# Side-chain swaps in a nanobody against a UPF0033 domain-containing protein

The target is a UPF0033 domain-containing protein from Gammaproteobacteria.

Target sequence: MSEIPSKIELDARGLSCPMPLLKLKQQLNCMQIGQWIEVKTTDPGSLRDFAAFTAMVGHIIHEQSEQDNEYLFIIEKRV

Starting nanobody, numbered sequentially rather than by an antibody scheme: EVQLVESGGRLVRTGGSLRLSCAASGFTDDNYAIGWFRQAPGKEREVVAAIPVSEGGTWHADFVKGRFTISRDNAKNTVYLQMNSLKPEDTAVYYCAAEALYEEKYSEDFDYWGQGTQVTVSS

Modelled complex:
């Protein structure tokens, strides 16, 4: 049986640029390498910001989807 | 290279208003955000408001919505925090800070910080 939290979640809906990215960076800073985080956003700028940030830093976006004007990201901390 | 200098902090009475200024220089591109943070005695630093250098949105923490407004004057490279309806719990050192949005980060906070300006709200 795992003692690891079932998932780490960040609700960044209703936030405009730059806040979703800044909150993601803050949360990643509290995480360990290999942990995953689910992030929800509504600002379409998050699509570019999260892609640019994770690519430049070295994290992995495992999932990126859109439903009902909300965006969902599953991101793994790799560094 | 990025330098941030805050000014405008002072003693004001409850219900008063104050405008803080942050002179910002040294940005190598416009992929930065500038934010106002505050730290009250014995408390952790918290973000108050933020504005991207390149794009127009603004963000304000819920505890200041309707009272504080972040803005900038690009011609002067200056970011402002207009603080209205001040309360004693707004007493804190206020910091201007900048974050490089898409660059590799070694730190757990914003990359660049000013020295802070003290705001004291008396009852």
């Amino acid at each position: 049986m795992s003692e690891i939290p079932s998932k780490i979640e960040l609700d960044a809906r209703g936030l405009s640029c730059p806040m979703p990215l800044l909150k993601l960076k803050q949360q990643l800073n509290c995480m360990q390498i290999g942990q995953w985080i689910e992030v929800k956003t509504t600002d379409p700028g998050s699509l570019r910001d999260f892609a640019a940030f994770t690519a430049m830093v070295g994290h992995i976006i495992h999932e990126q989807s859109e439903q009902d004007n909300e965006y969902l990201f599953i991101i793994e901390k790799r560094v | 290279e990025v330098q941030l200098v805050e000014s405008g902090g002072r003693l004001v009475r409850t219900g008063g208003s104050l405008r803080l200024s942050c002179a910002a220089s040294g940005f190598t591109d416009d992929n930065y955000a500038i934010g106002w943070f505050r730290q009250a005695p014995g408390k952790e630093r918290e973000v108050v408001a933020a504005i991207p250098v390149s794009e127009g949105g603004t963000w304000h923490a819920d505890f200041v919505k309707g009272r504080f407004t972040i803005s900038r004057d690009n011609a002067k490279n200056t970011v402002y925090l207009q603080m209205n309806s001040l309360k004693p719990e707004d007493t804190a050192v206020y910091y201007c800070a900048a974050e490089a949005l898409y660059e590799e980060k070694y730190s757990e906070d914003f990359d660049y910080w000013g020295q802070g300006t003290q705001v004291t709200v008396s009852s």

All structures and effects on binding described here are computed, not measured.

1. Leu101Tyr, in CDR3, is predicted to bind worse than the template, meaning the best design so far, here the starting nanobody. The swap trades a branched aliphatic side chain for a larger ring with a hydroxyl. Neither version docks in a reliable orientation, so there are no contacts to explain the loss.

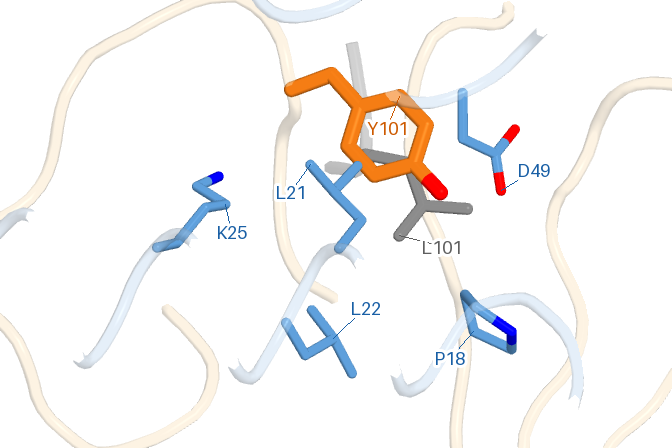
Leu101Tyr, with the old side chain in gray, the new one in orange, and target Pro18, Leu21, Leu22, Lys25 and Asp49 in blue. Here and below, any dashes link polar atoms that lie close in one sampled model; the discussion ignores those that don't recur across predictions.

2. The binder with Gly57Ser, in CDR2, is expected to hold the target about as tightly as the template does. The serine only grazes target Ser16 and Cys17, in a loop, and its hydroxyl seems to add little. The template keeps its glycine.

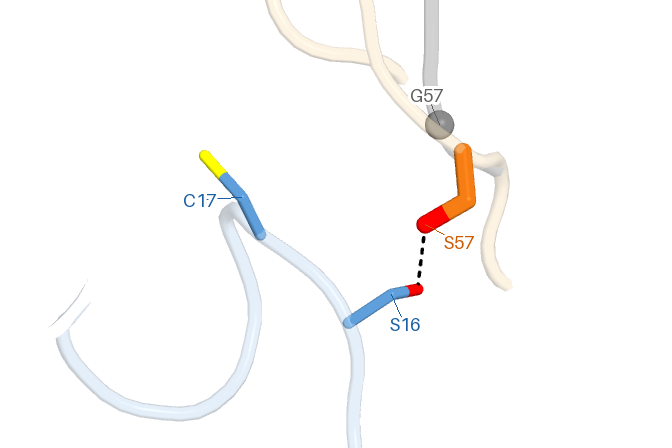
Gly57Ser beside target Ser16 and Cys17.

3. For Glu104Trp, in CDR3, the computed verdict is a loss. A flexible acid gives way to a bulky, neutral indole, so either the missing charge or the added volume could be responsible. With both complexes poorly defined, we cannot tell which. The glutamate stays.

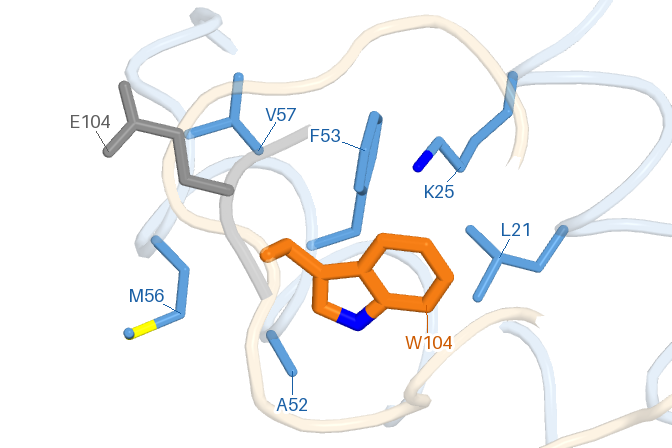
Glu104Trp with target Leu21, Lys25, Ala52, Phe53, Met56 and Val57.

4. With Trp59Tyr, in CDR2, the mutant likely ranks alongside the template in predicted binding. The side chain becomes smaller but remains aromatic. Neither ring can be placed on the target with any certainty, and the swap is not carried forward.

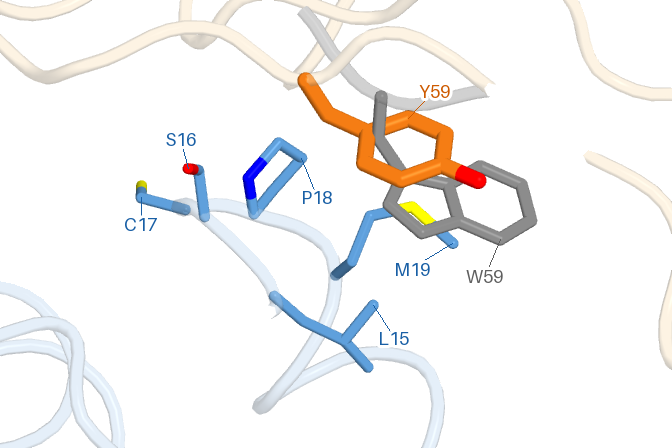
Trp59Tyr and the target stretch from Leu15 to Met19.

5. Set against the template, the CDR2 mutant Pro52Trp is modelled as worse. Tryptophan may be too large for a spot that holds a compact proline, but that is an inference from size alone, since neither model gives trustworthy contacts. The template is unchanged.

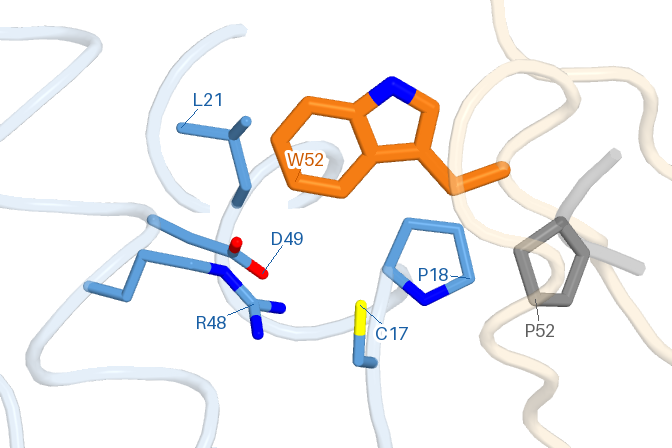
Pro52Trp with target Cys17, Pro18, Leu21, Arg48 and Asp49.

6. The binder with Tyr102Leu, in CDR3, is predicted to bind about as well as the template. Leucine keeps some hydrophobic bulk while giving up the ring and hydroxyl. Neither binder finds a settled position on the target, so the tie says little about what a formed interface needs here. Tyrosine is retained.

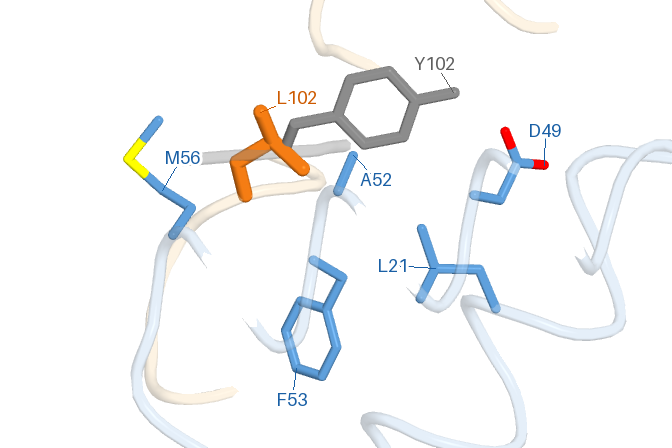
Tyr102Leu with target Leu21, Asp49, Ala52, Phe53 and Met56.

7. For Tyr106Val, in CDR3, the prediction is a large gain, and this mutant becomes the template. The nanobody now adopts a defined pose, yet the valine itself only brushes target Asn29, on a helix. So slight a contact hardly explains the improvement. More plausibly, the tyrosine obstructs docking or favors an unsuitable CDR3 shape, and the smaller, beta-branched valine relieves that.

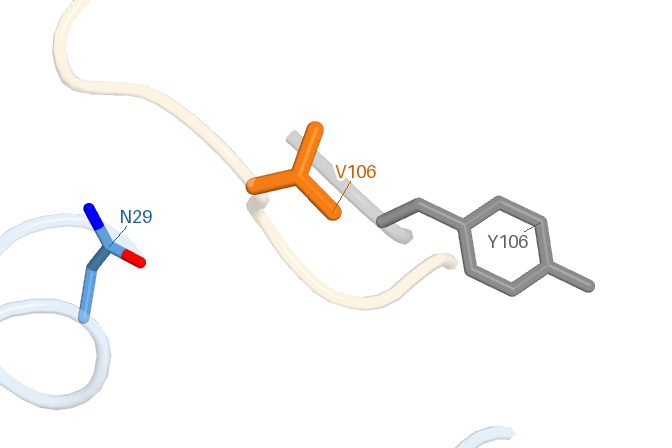
Tyr106Val beside target Asn29.

8. With Pro52Glu, in CDR2, the binder is expected to rank above the template, and the swap is carried forward. Proline rests against target Cys17, whereas glutamate lies against target Pro18 and forms a salt bridge with target Arg48. Binder Glu55 also comes to lean on that arginine. The new charge pair probably drives the gain, though with a compromise: the carboxylate sits near the like charge of target Asp49, and binder Tyr102 loses its packing against that aspartate.

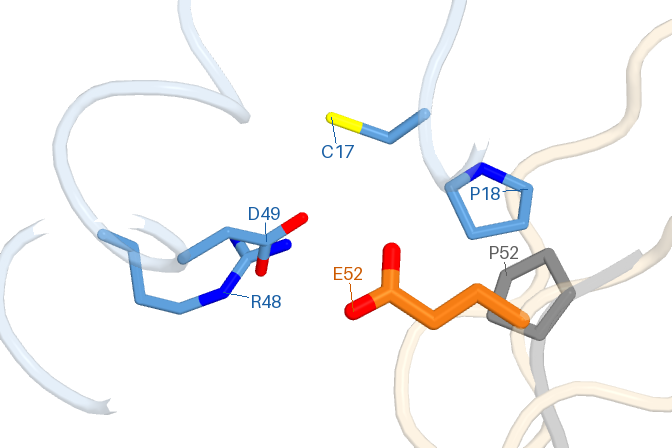
Pro52Glu among target Cys17, Pro18, Arg48 and Asp49.

9. Compared with the template, Ala50Tyr in CDR2 is predicted to be far worse. The alanine methyl fits against target Pro18, while the tyrosine reaches instead to target Met19 and Leu22. Binder Tyr102 regains its contact with target Asp49, but the backbone of binder Thr58 loses its hydrogen bond to target Ser16. The ring probably wedges CDR2 away from a target loop that it needs to approach closely. Alanine stays.

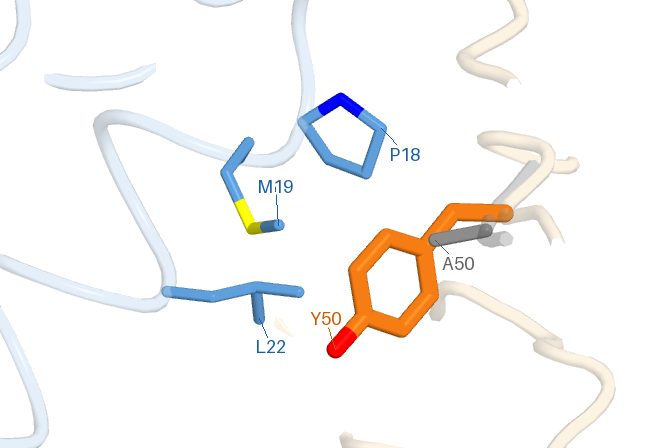
Ala50Tyr with target Pro18, Met19 and Leu22.

10. The binder with Glu103Gly, in CDR3, is expected to bind far more weakly than the template. Glutamate here hydrogen-bonds to target Lys25 through its backbone, whereas glycine merely skims target Lys25, Phe53 and Val57. Binder Lys105 also comes off target Lys25 and Gln26, and binder Trp59 off target Leu15. New packing of binder Val106 against target Asn29 and a backbone hydrogen bond from binder Glu108 to target Gln26 do not compensate. Glycine has the backbone atoms to make the original bond, so its flexibility probably lets the loop rearrange. The swap is dropped.

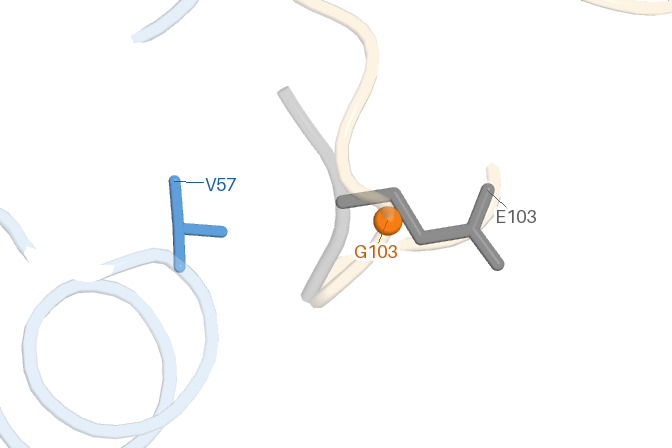
Glu103Gly beside target Val57.

11. For Glu52His, in CDR2, the computed result is a gain, making this mutant the new template. Histidine gives up the salt bridge to target Arg48, but it lies against target Cys17 as well as Pro18 and hydrogen-bonds to target Asp49. Binder Thr58 adds a main-chain hydrogen bond to the backbone of target Cys17, and binder Tyr102 settles against target Asp49 again. A modest polar ring seems to suit this spot because it fits against the loop and partners an aspartate that glutamate would repel.

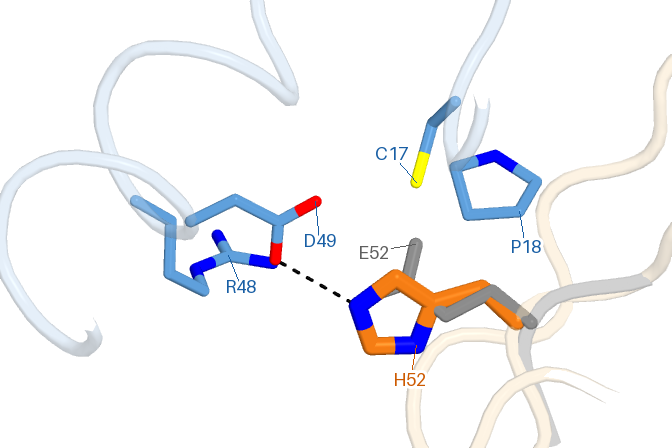
Glu52His among target Cys17, Pro18, Arg48 and Asp49.

12. With Tyr102Asp, in CDR3, predicted binding falls far below that of the template. The tyrosine nestles among target Leu21, Asp49, Ala52, Phe53 and Met56, a largely hydrophobic patch of helical residues, and hydrogen-bonds to that Asp49. The mutant no longer docks reliably. Aspartate would leave the patch uncovered and bring a negative charge toward another acid, and either could account for the loss. The template stands.

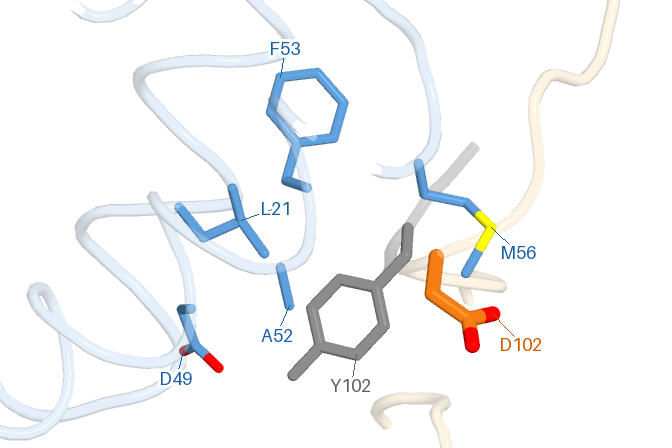
Tyr102Asp laid onto the template's pose, with target Leu21, Asp49, Ala52, Phe53 and Met56.

13. Against the same template, Tyr102Trp is modelled as far worse. The pose again becomes uncertain, so we can reason only from the tyrosine's contacts. An indole is aromatic, but it is wider and lacks the hydroxyl that presumably reaches target Asp49. Shape and hydrogen bonding therefore appear to matter once the interface has formed, which may be why leucine makes no difference in the poorly docked starting nanobody. Tyrosine is kept.

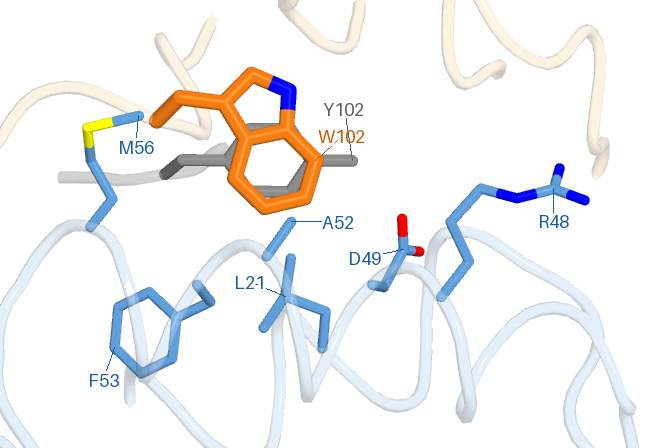
Tyr102Trp laid onto the template's pose, with target Leu21, Arg48, Asp49, Ala52, Phe53 and Met56.

14. The binder with Gly57Ser, now made in the current template, is predicted to bind about as tightly as it does with glycine. Glycine makes only glancing contact with target Cys17 and Pro18. Serine presses against that cysteine and hydrogen-bonds to its backbone, but binder Thr58 loses its own main-chain bond to the same residue. This looks like an even exchange, and the swap is not adopted.

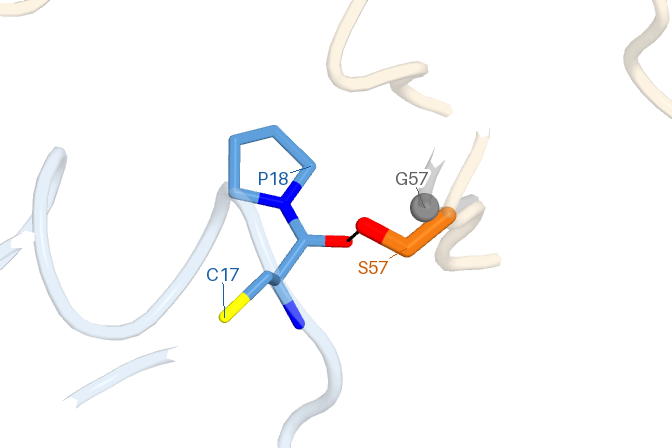
Gly57Ser beside target Cys17 and Pro18.

15. For Glu55Arg, in CDR2, the computed verdict is neutral. Both side chains lie along target Arg48, but the swap replaces a salt bridge with neighboring positive charges. The contacts alone would suggest a loss. Perhaps the pair is exposed enough for water to screen it, so that the salt bridge is worth little. Glutamate remains in the template.

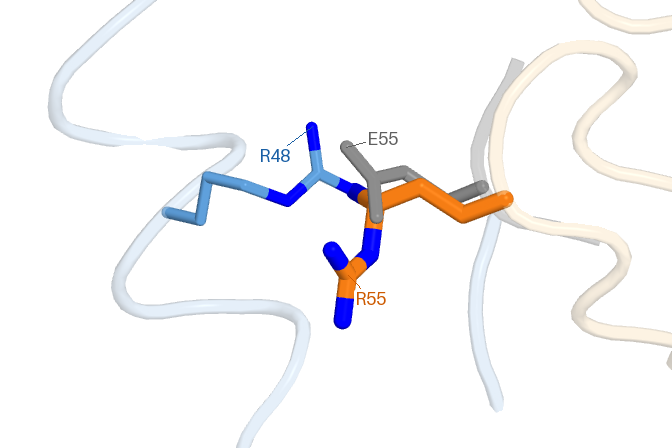
Glu55Arg beside target Arg48.

16. With Thr58Pro, in CDR2, the binder is expected to rank below the template. The backbone hydrogen bond to target Ser16 survives, but the one to the main chain of target Cys17 disappears, consistent with proline having no amide hydrogen to donate. Binder His52 also loses its packing against target Pro18 and its hydrogen bond to target Asp49. Binder Leu101 picks up target Leu22, apparently too little to offset a disturbed CDR2. Threonine stays.

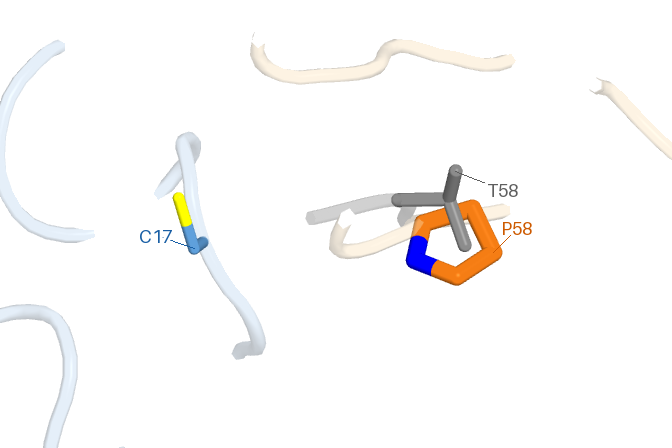
Thr58Pro beside target Cys17.

17. Relative to the template, Ser107Met in CDR3 is predicted to be far worse. Serine only just reaches target Asn29, and methionine finds no consistent partner on the target. The damage shows up nearby, where binder Glu104 loses its salt bridge to target Lys77 and binder Lys105 lifts off target Gln26. The small polar residue may support a loop shape that the long hydrophobic one upsets. The swap is discarded.

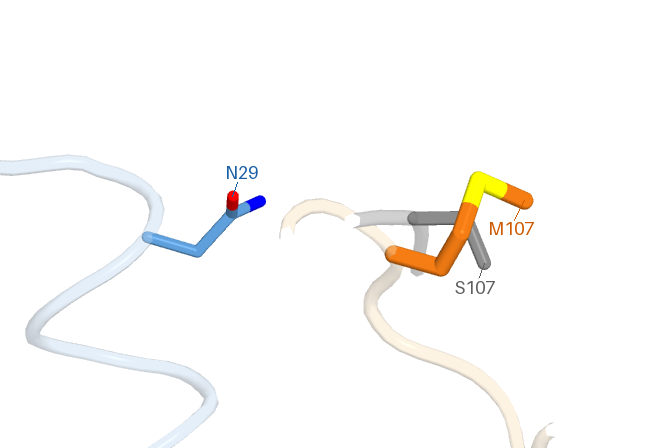
Ser107Met with target Asn29.

The best design of the series is mutant 11, which differs from the start by Tyr106Val and Pro52His, the latter reached by way of glutamate. Its predicted binding ranks far above that of the starting nanobody, although the modelled interface carries only moderate confidence.

Final sequence: EVQLVESGGRLVRTGGSLRLSCAASGFTDDNYAIGWFRQAPGKEREVVAAIHVSEGGTWHADFVKGRFTISRDNAKNTVYLQMNSLKPEDTAVYYCAAEALYEEKVSEDFDYWGQGTQVTVSS

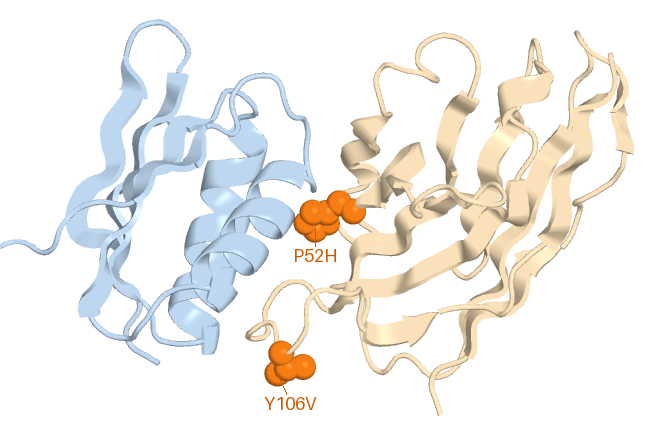
The whole final complex, with the target in pale blue, the binder in pale orange, and binder His52 and Val106 as orange spheres.

Taken together, the predictions favor a binder that covers the target's helical surface with CDR3 and fits closely against its Leu15 to Pro18 loop with CDR2. In CDR3, they favor tyrosine at 102, whose ring covers the hydrophobic patch around target Leu21, Phe53 and Met56 and which also hydrogen-bonds to target Asp49. Target Lys25 is held by a salt bridge from binder Glu99 and by the backbones of binder Ala100, Leu101 and Glu103. An acid at binder position 104 pairs with target Lys77, while binder Lys105 and Phe110 lie along the helix bearing target Leu22 and Gln26. Valine at binder position 106 and serine at 107 are preferred to the larger residues tried, probably for their effect on loop shape.

In CDR2, the predictions favor a small side chain at 50 against target Pro18, histidine at 52 to partner target Asp49, and a residue at 58 that keeps its backbone amide hydrogen. Binder Trp59 covers target Leu15 and Met19. Reversing the charge at binder position 55, or putting serine at 57, makes little predicted difference. The binder swaps to avoid are added bulk at 50 or 107, tyrosine at 101 or 106, tryptophan at 52, 102 or 104, aspartate at 102, and those that alter the backbone where it bonds to the target, namely proline at 58 and glycine at 103.